Interviewer: The target is a BolA family protein from Anthocerotibacteraceae: MTTPTQVLTALQMAFPGAQITAEDSACGHGSEHFSVQVVSPDFVGQGLVERHRRVYAALGPFLQEDMHALMIEALAPDEVRVTP

The starting design is a nanobody: QVQLVESGGGLVQAGGSLRLSCAASGRTSSLYEMGWFRQAPGKEREFVAAINLIVDFTYYADSVKGRFTISRDNAKNTVYLQMNSLKPEDTAVYYCAAITRLYFFSRLPEDYDYWGQGTQVTVSS

Modelled complex:
């Protein structure tokens, strides 16, 4: 079973220096959503589709095996909203 | 605003093959992922296969891996499901479905925004 730690590790390898969060939304019955946020200077000037492609490439093995749903947020540092 | 139309279903002998097609029309530029689900009588709708239309990642339910292949026509808004080595257990109505949310991958039917009307596949022993 894919864990948040495994996902975090894969993303850290793909995006050195990025600020990354990876959470499993508790595998709710009928709603098993994994959420990742990658904040990387590598995304500056890069379009949203290409950012997504890069995250998919990093998570490919998990997507093929046992990840039921995945939400991705790929941001440049100046795009991070300050929220409580 | 997106219509999905399946075709290619029918009756086939066990061990045989069928190819399903799903043609998308309308605001197809908003489609992010397309997939196939199936529902046998008395059972819940289950995931079969999907393809991410941005990066061409494909993924499958364990029960069909190695036998079914999902693909797309680069020139058309059409997705295919090639079904080989068919078994009676594959008998079901097959539905095409699509997600229009960017940055979202799912094998869960409740996350799909658009659905076709379904095509019957019957595999006789």
């Amino acid at each position: 079973m894919t864990t948040p730690t495994q996902v975090l590790t894969a993303l850290q390898m793909a995006f050195p220096g990025a600020q990354i969060t990876a959470e499993d939304s508790a595998c709710g019955h009928g709603s098993e959503h994994f959420s990742v946020q990658v904040v990387s200077p590598d995304f500056v000037g890069q379009g949203l589709v290409e950012r997504h492609r890069r995250v998919y490439a990093a998570l490919g093995p998990f997507l093929q095996e046992d990840m039921h749903a995945l939400m991705i947020e790929a941001l440049a540092p100046d795009e991070v909203r300050v929220t409580p | 605003q997106v219509q999905l139309v399946e075709s290619g279903g029918g009756l086939v002998q066990a061990g045989g093959s069928l190819r399903l097609s799903c043609a998308a029309s309308g605001r197809t530029s908003s489609l992010y992922e397309m997939g196939w689900f199936r529902q046998a009588p008395g059972k819940e709708r289950e995931f079969v296969a999907a393809i991410n239309l941005i990066v061409d990642f494909t993924y499958y339910a364990d029960s069909v891996k190695g036998r079914f292949t999902i693909s797309r026509d680069n020139a058309k808004n059409t997705v295919y499901l090639q079904m080989n080595s068919l078994k009676p257990e594959d008998t079901a109505v097959y539905y095409c479905a699509a997600i229009t949310r960017l940055y979202f991958f799912s094998r869960l039917p409740e996350d799909y925004d658009y659905w076709g009307q379904g095509t019957q596949v019957t595999v006789s022993s």

With each chain numbered sequentially, how does it sit?

Designer: All structures and binding outcomes here are computed, not measured. The binder's CDR3 lies along a target strand, with Y103 and F105 forming backbone hydrogen bonds to the target's I72 and L70. In CDR2, I54, V55 and F57 rest against the target helix bearing V49, R53 and Y56. This design is our first parent sequence.

Interviewer: Do the binder edits Y to R at position 32, Y to L at 103 and L to M at 108 improve recognition?

Designer: No, predicted recognition worsens. Binder Y103 lay against the target's L48 and H52; leucine moves to L70 and M71 and loses the backbone bond to I72, which may be the cost. Position 32 makes no steady contact either way.

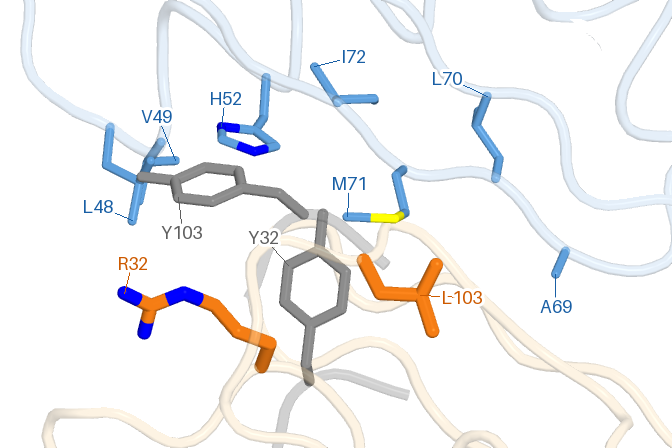
Y to L at 103 and Y to R at 32 (old side chains gray, new orange), with target residues including L48, H52 and I72 in blue. Here and below, any dashes link polar atoms that lie close in one sampled model; only those that persist from model to model count as bonds in the text.

Interviewer: Consider Y to S at position 32, F to D at 104 and R to L at 107. Do they raise, lower or preserve binding?

Designer: They lower it, in the prediction. Binder F104 covered the target's H33, L70 and M71, whereas aspartate reaches only M71. Leucine at 107 drops arginine's hydrogen bonds to the target backbone at L63, Q64 and M67. Either loss could matter.

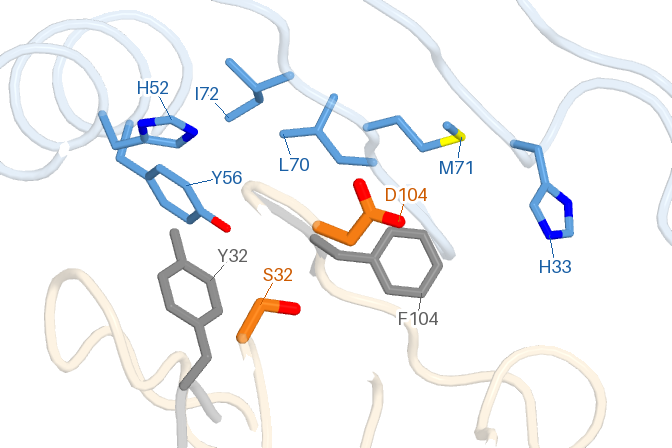
F to D at 104 and Y to S at 32, with target H33, L70 and M71.

Interviewer: Say we engineer Y to R at position 32, S to L at 106 and L to M at 108. Gain, loss or no real change?

Designer: A large predicted loss, with no reliable placement on the target. The binder's small S106 sat against target A69, so leucine may not fit.

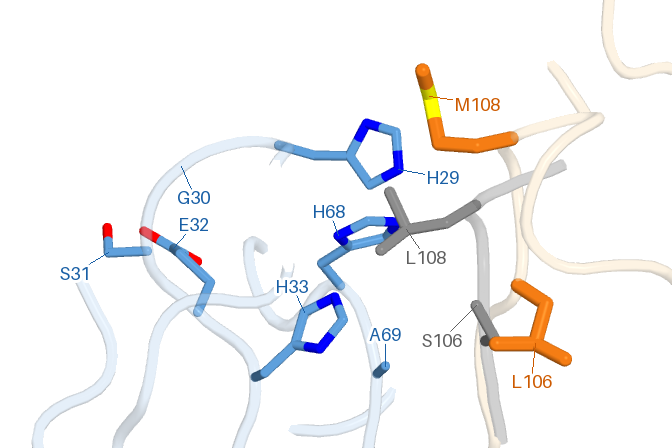
L to M at 108 and S to L at 106, with target H68 and A69.

Interviewer: Is binding worse or better with Y to F at position 103, S to R at 106 and D to S at 111?

Designer: Much worse, as modelled, and the binder's position is uncertain. The edits enlarge 106 and remove the carboxylate that hydrogen-bonded to target H33, but their effects can't be separated.

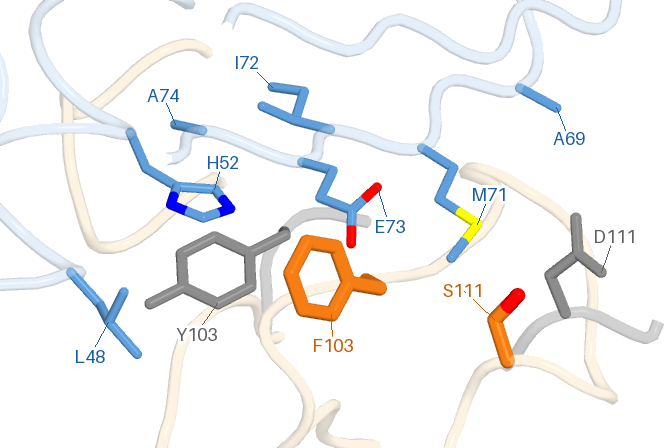
Y to F at 103 and D to S at 111, with target L48, H52 and I72.

Interviewer: Does the variant with V to L at position 55, Y to F at 103 and F to Y at 105 bind more tightly or more loosely?

Designer: More tightly, by prediction, so it becomes the parent sequence. Binder L55 keeps valine's contacts with target R53 and Y56. F103 holds H52 and the backbone bond to I72, while Y105 trades M67 and A69 for Y56 and I72. Better hydrophobic filling may outweigh a lost hydrogen bond from binder N52 to Y56, though no edit earns the credit alone.

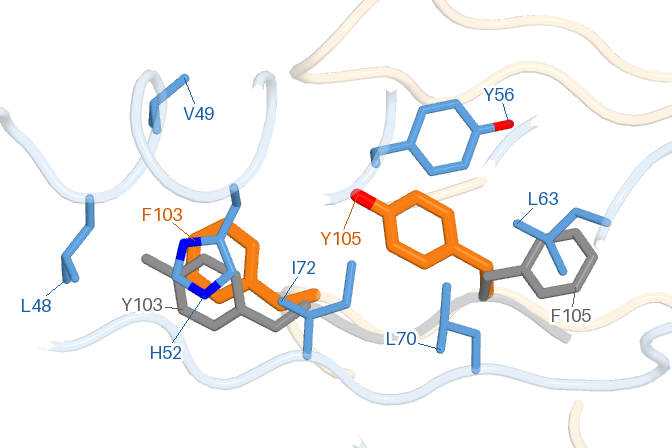
F to Y at 105 and Y to F at 103, with target H52, Y56, L70 and I72.

Interviewer: Briefly: F to T at position 103, L to F at 108, and binding?

Designer: They sharply impair predicted binding. Threonine keeps the backbone bond but leaves target H52. Binder F108 spreads from H68 onto E32, H33 and A69, apparently without compensating.

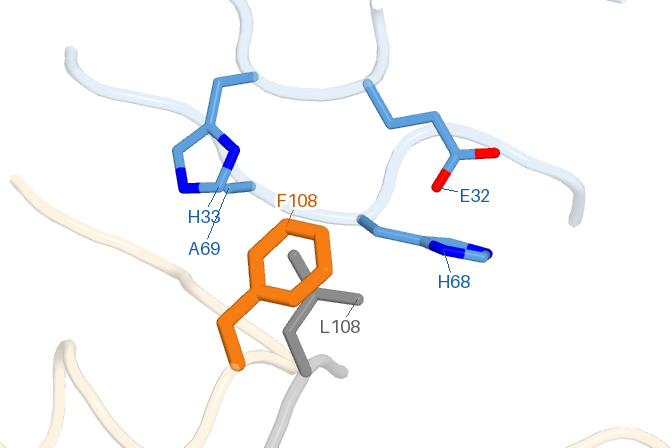
L to F at 108, with target E32, H33, H68 and A69.

Interviewer: Do L to W at position 55, F to W at 104 and D to Y at 111 improve recognition?

Designer: No, computed recognition falls steeply, and no convincing complex forms. All three enlarge side chains already touching the target, so crowding is plausible.

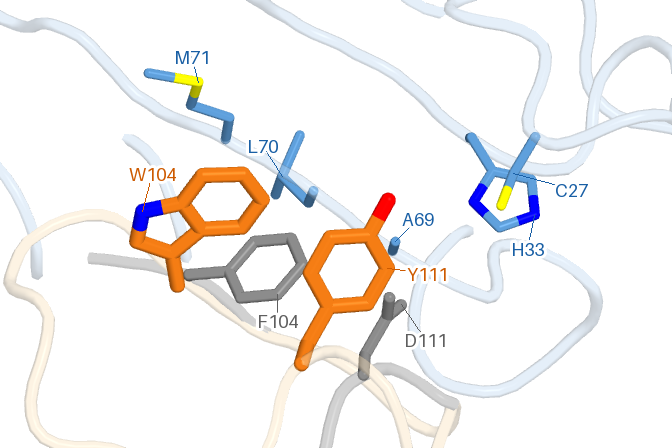
F to W at 104 and D to Y at 111, with target H33, L70 and M71.

Interviewer: Consider S to T at position 106, L to M at 108 and D to E at 111. What happens to binding?

Designer: It is predicted to drop. Binder T106 adds a hydrogen bond to the backbone of target H68, but the longer E111 only grazes H33, and F104 slips off H33 and L70. Aspartate's shorter reach may suit that histidine.

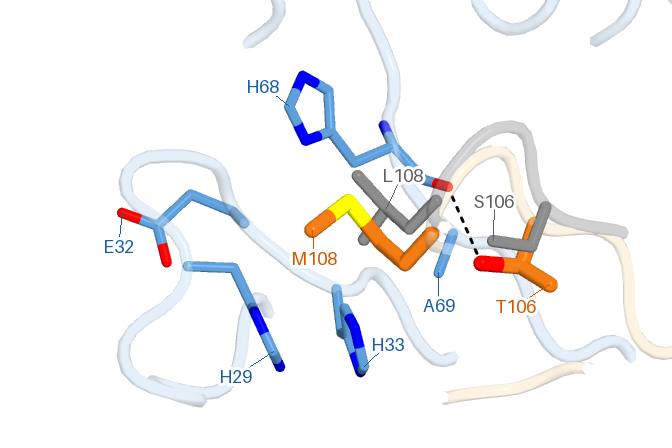
L to M at 108 and S to T at 106, with target H33, H68 and A69.

Interviewer: Say we introduce F to Y at position 103, F to W at 104 and R to Y at 107. Gain or loss?

Designer: A heavy predicted loss, without a trustworthy binding mode. Tryptophan may be too bulky at 104, and tyrosine at 107 lacks arginine's several donors for target backbone carbonyls.

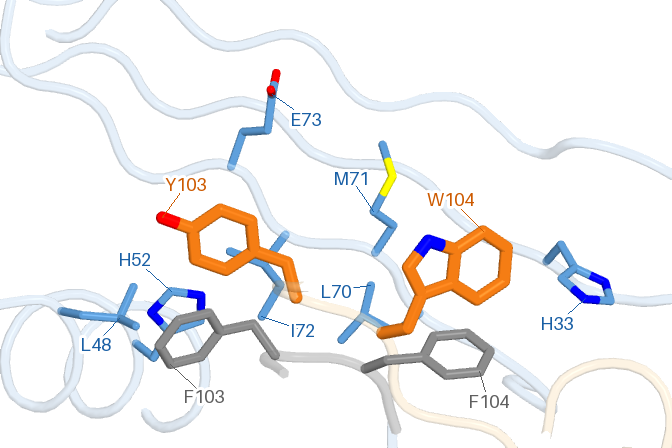
F to Y at 103 and F to W at 104, with target H33, H52 and M71.

Interviewer: Is binding worse or better with L to Q at position 55 and S to L at 106?

Designer: Far worse, by prediction, with no dependable fit. Glutamine puts a polar group where leucine lay on target R53 and Y56. Leucine at 106 is again present, strengthening the suspicion that space there is tight.

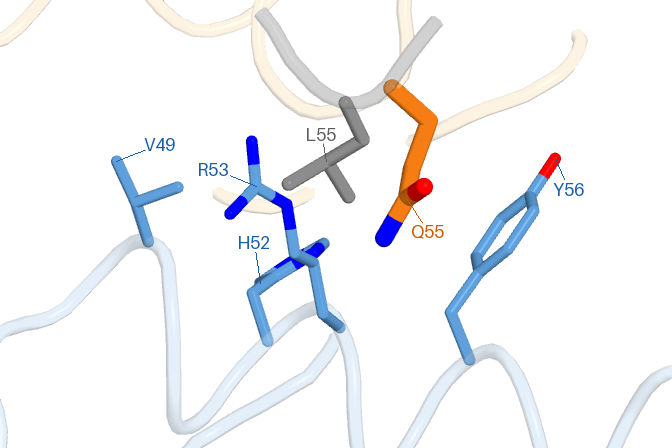
L to Q at 55, with target R53 and Y56.

Interviewer: With I to E at position 54 and L to R at 102, is binding tighter or looser?

Designer: Tighter, as computed, and this variant becomes the parent sequence. Binder E54 gives up isoleucine's packing on target V49 and only brushes V49 and R53. R102, replacing a leucine with no steady contact, skims L48 and V49. Attraction between E54 and R53 is conceivable, but these faint contacts don't explain the gain.

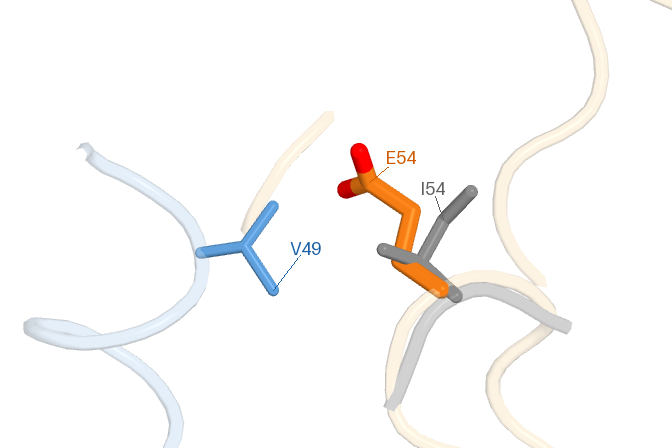
I to E at 54, with target V49.

Interviewer: Briefly: L to I at position 55, Y to F at 105, and binding?

Designer: No real predicted effect, so the parent sequence stays. Binder I55 keeps target R53 and Y56. F105 retains Y56 and L70 while adding L63, M67, H68 and A69. Touching more residues need not mean a better interface.

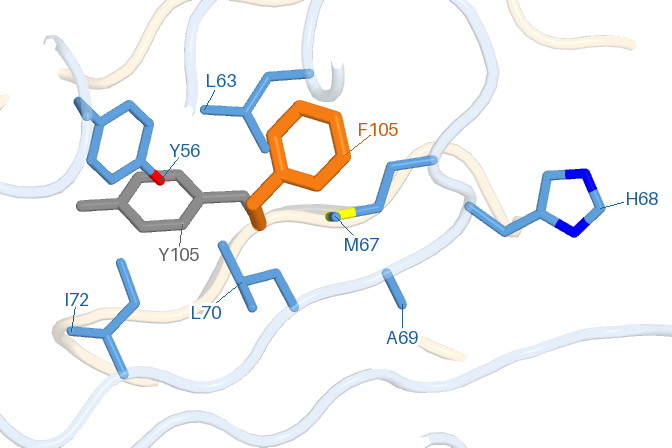
Y to F at 105, with target Y56, L63, M67 and L70.

Interviewer: Do T to V at position 58, Y to P at 59 and F to M at 103 improve recognition?

Designer: No, modelled recognition worsens greatly. The backbone bond from binder 58 to target Q64 disappears, as does the bond from binder K65 to Q64's backbone; proline may distort this stretch. M103 keeps H52 but leaves L48.

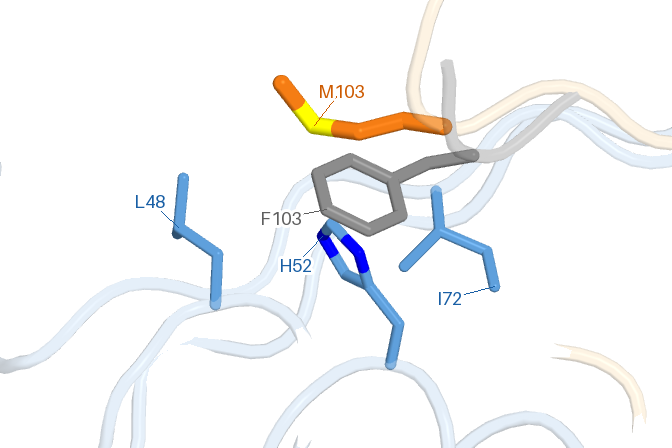
F to M at 103, with target L48, H52 and I72.

Interviewer: Consider F to M at position 103, Y to M at 105 and L to K at 108. Do they raise or lower binding?

Designer: They lower predicted binding substantially. Binder K108 gains a salt bridge with target E32, but the methionines shift to other residues and both backbone bonds, to I72 and L70, vanish. The rings may help hold that pairing in register.

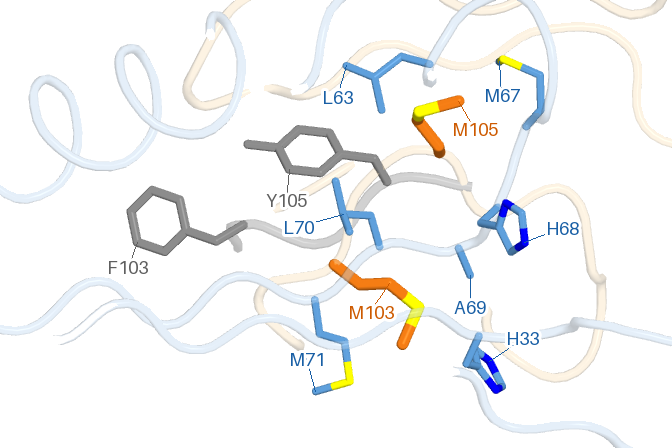
Y to M at 105 and F to M at 103, with target H33, L63 and A69.

Interviewer: Say we make E to T at position 54 and Y to R at 105. Gain or loss?

Designer: A large computed loss, leaving the binder's placement unresolved. Arginine brings a charge where a ring lay on target Y56 and L70, a likely mismatch, though the edit at 54 may contribute.

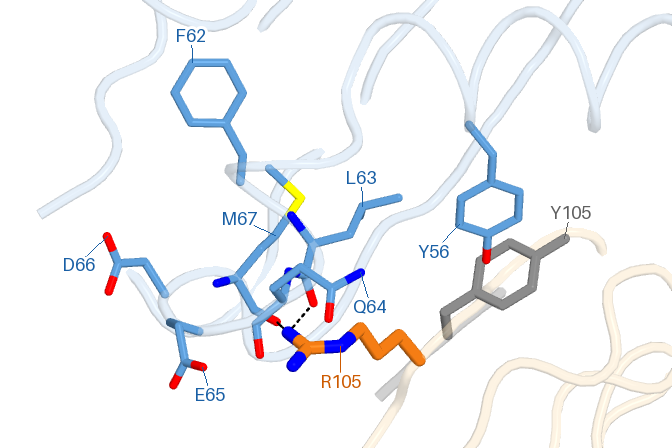
Y to R at 105, with target Y56, L63 and M67.

Interviewer: Is binding worse or better with F to Y at position 103 and L to R at 108?

Designer: Worse, in the prediction. Binder Y103 keeps phenylalanine's contacts, but R108 leaves target H68 for C27, and D111 loses H33. That suggests trouble at this end of the loop.

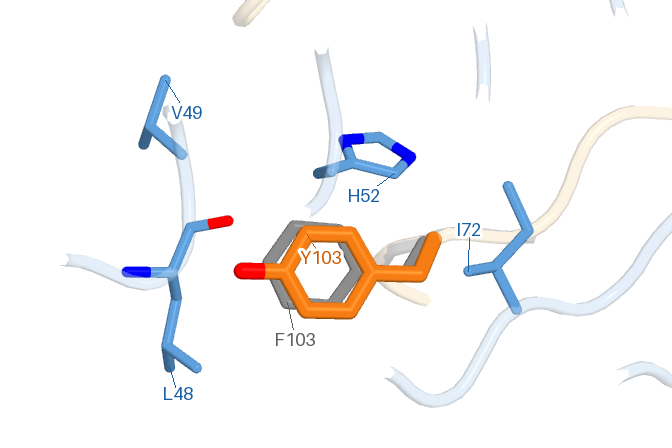
F to Y at 103, with target L48, H52 and I72.

Interviewer: Does the variant with L to V at position 55, R to N at 102 and F to Y at 103 bind more tightly or more loosely?

Designer: Much more loosely, as modelled. Binder V55 still meets target R53 and Y56, but N102 has no steady contact, Y103 leaves L48, and R107 loses its bond to M67. These modest shifts hardly explain so large a drop.

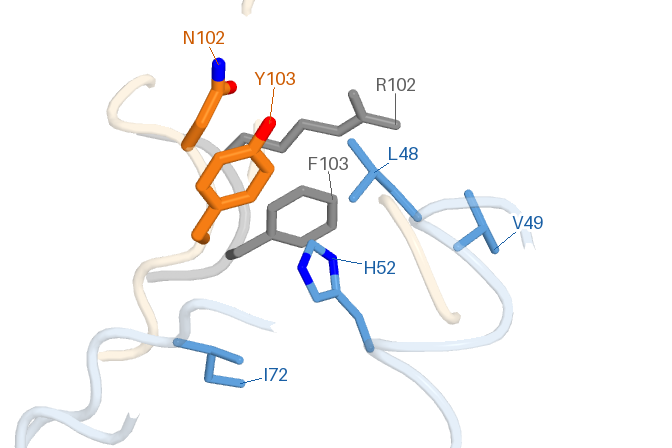
F to Y at 103 and R to N at 102, with target L48, V49 and H52.

Interviewer: Briefly: E to L at position 33, Y to F at 105, and binding?

Designer: They severely impair predicted binding. The binder shifts, F105 leaves target Y56, and both hydrogen bonds to Q64 go. Since F105 was tolerated alongside I55, suspicion falls on binder position 33, which makes no steady target contact but may support the loops.

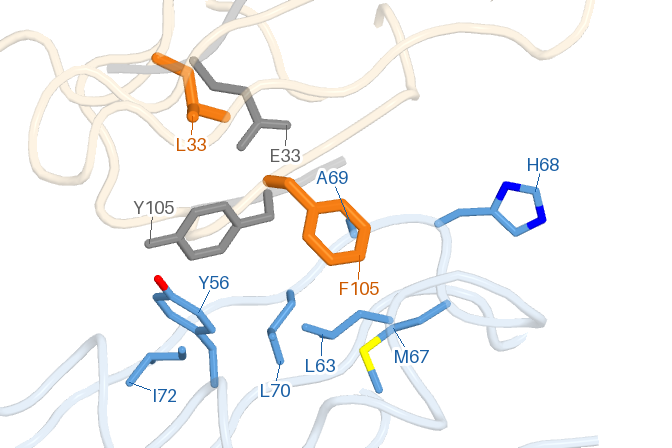
Y to F at 105 and E to L at 33, with target Y56, L63 and L70.

Interviewer: Which design comes out best overall?

Designer: The one carrying E54, L55, R102, F103 and Y105. It is predicted to bind far better than the start, with moderate confidence in the interface: QVQLVESGGGLVQAGGSLRLSCAASGRTSSLYEMGWFRQAPGKEREFVAAINLELDFTYYADSVKGRFTISRDNAKNTVYLQMNSLKPEDTAVYYCAAITRRFFYSRLPEDYDYWGQGTQVTVSS

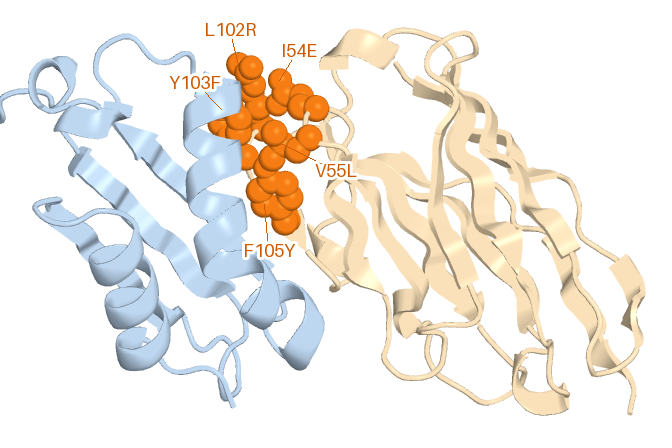
The final complex, target pale blue and binder pale orange, with side chains that differ from the start as orange spheres.

Interviewer: What does this target want from a binder?

Designer: The predictions favor a CDR3 paired by its backbone with target L70 and I72, carrying three aromatic rings: phenylalanine at 103 against L48 and H52, phenylalanine at 104 over H33 and M71, and tyrosine or possibly phenylalanine at 105 against Y56 and L70. They favor a small serine at 106, arginine at 107 for the target backbone, leucine at 108 on H68, and aspartate at 111 for H33.

In CDR2, they favor an aliphatic side chain at 55 on target R53 and Y56, and an undisturbed stretch around 58 beside Q64. Binder E54 and R102 are favored as a pair, for unclear reasons.

Although the edits came in groups, the predictions argue against bulk at 106, tryptophan or charge at 104, losing the rings at 103 and 105, and replacing binder E33 with leucine.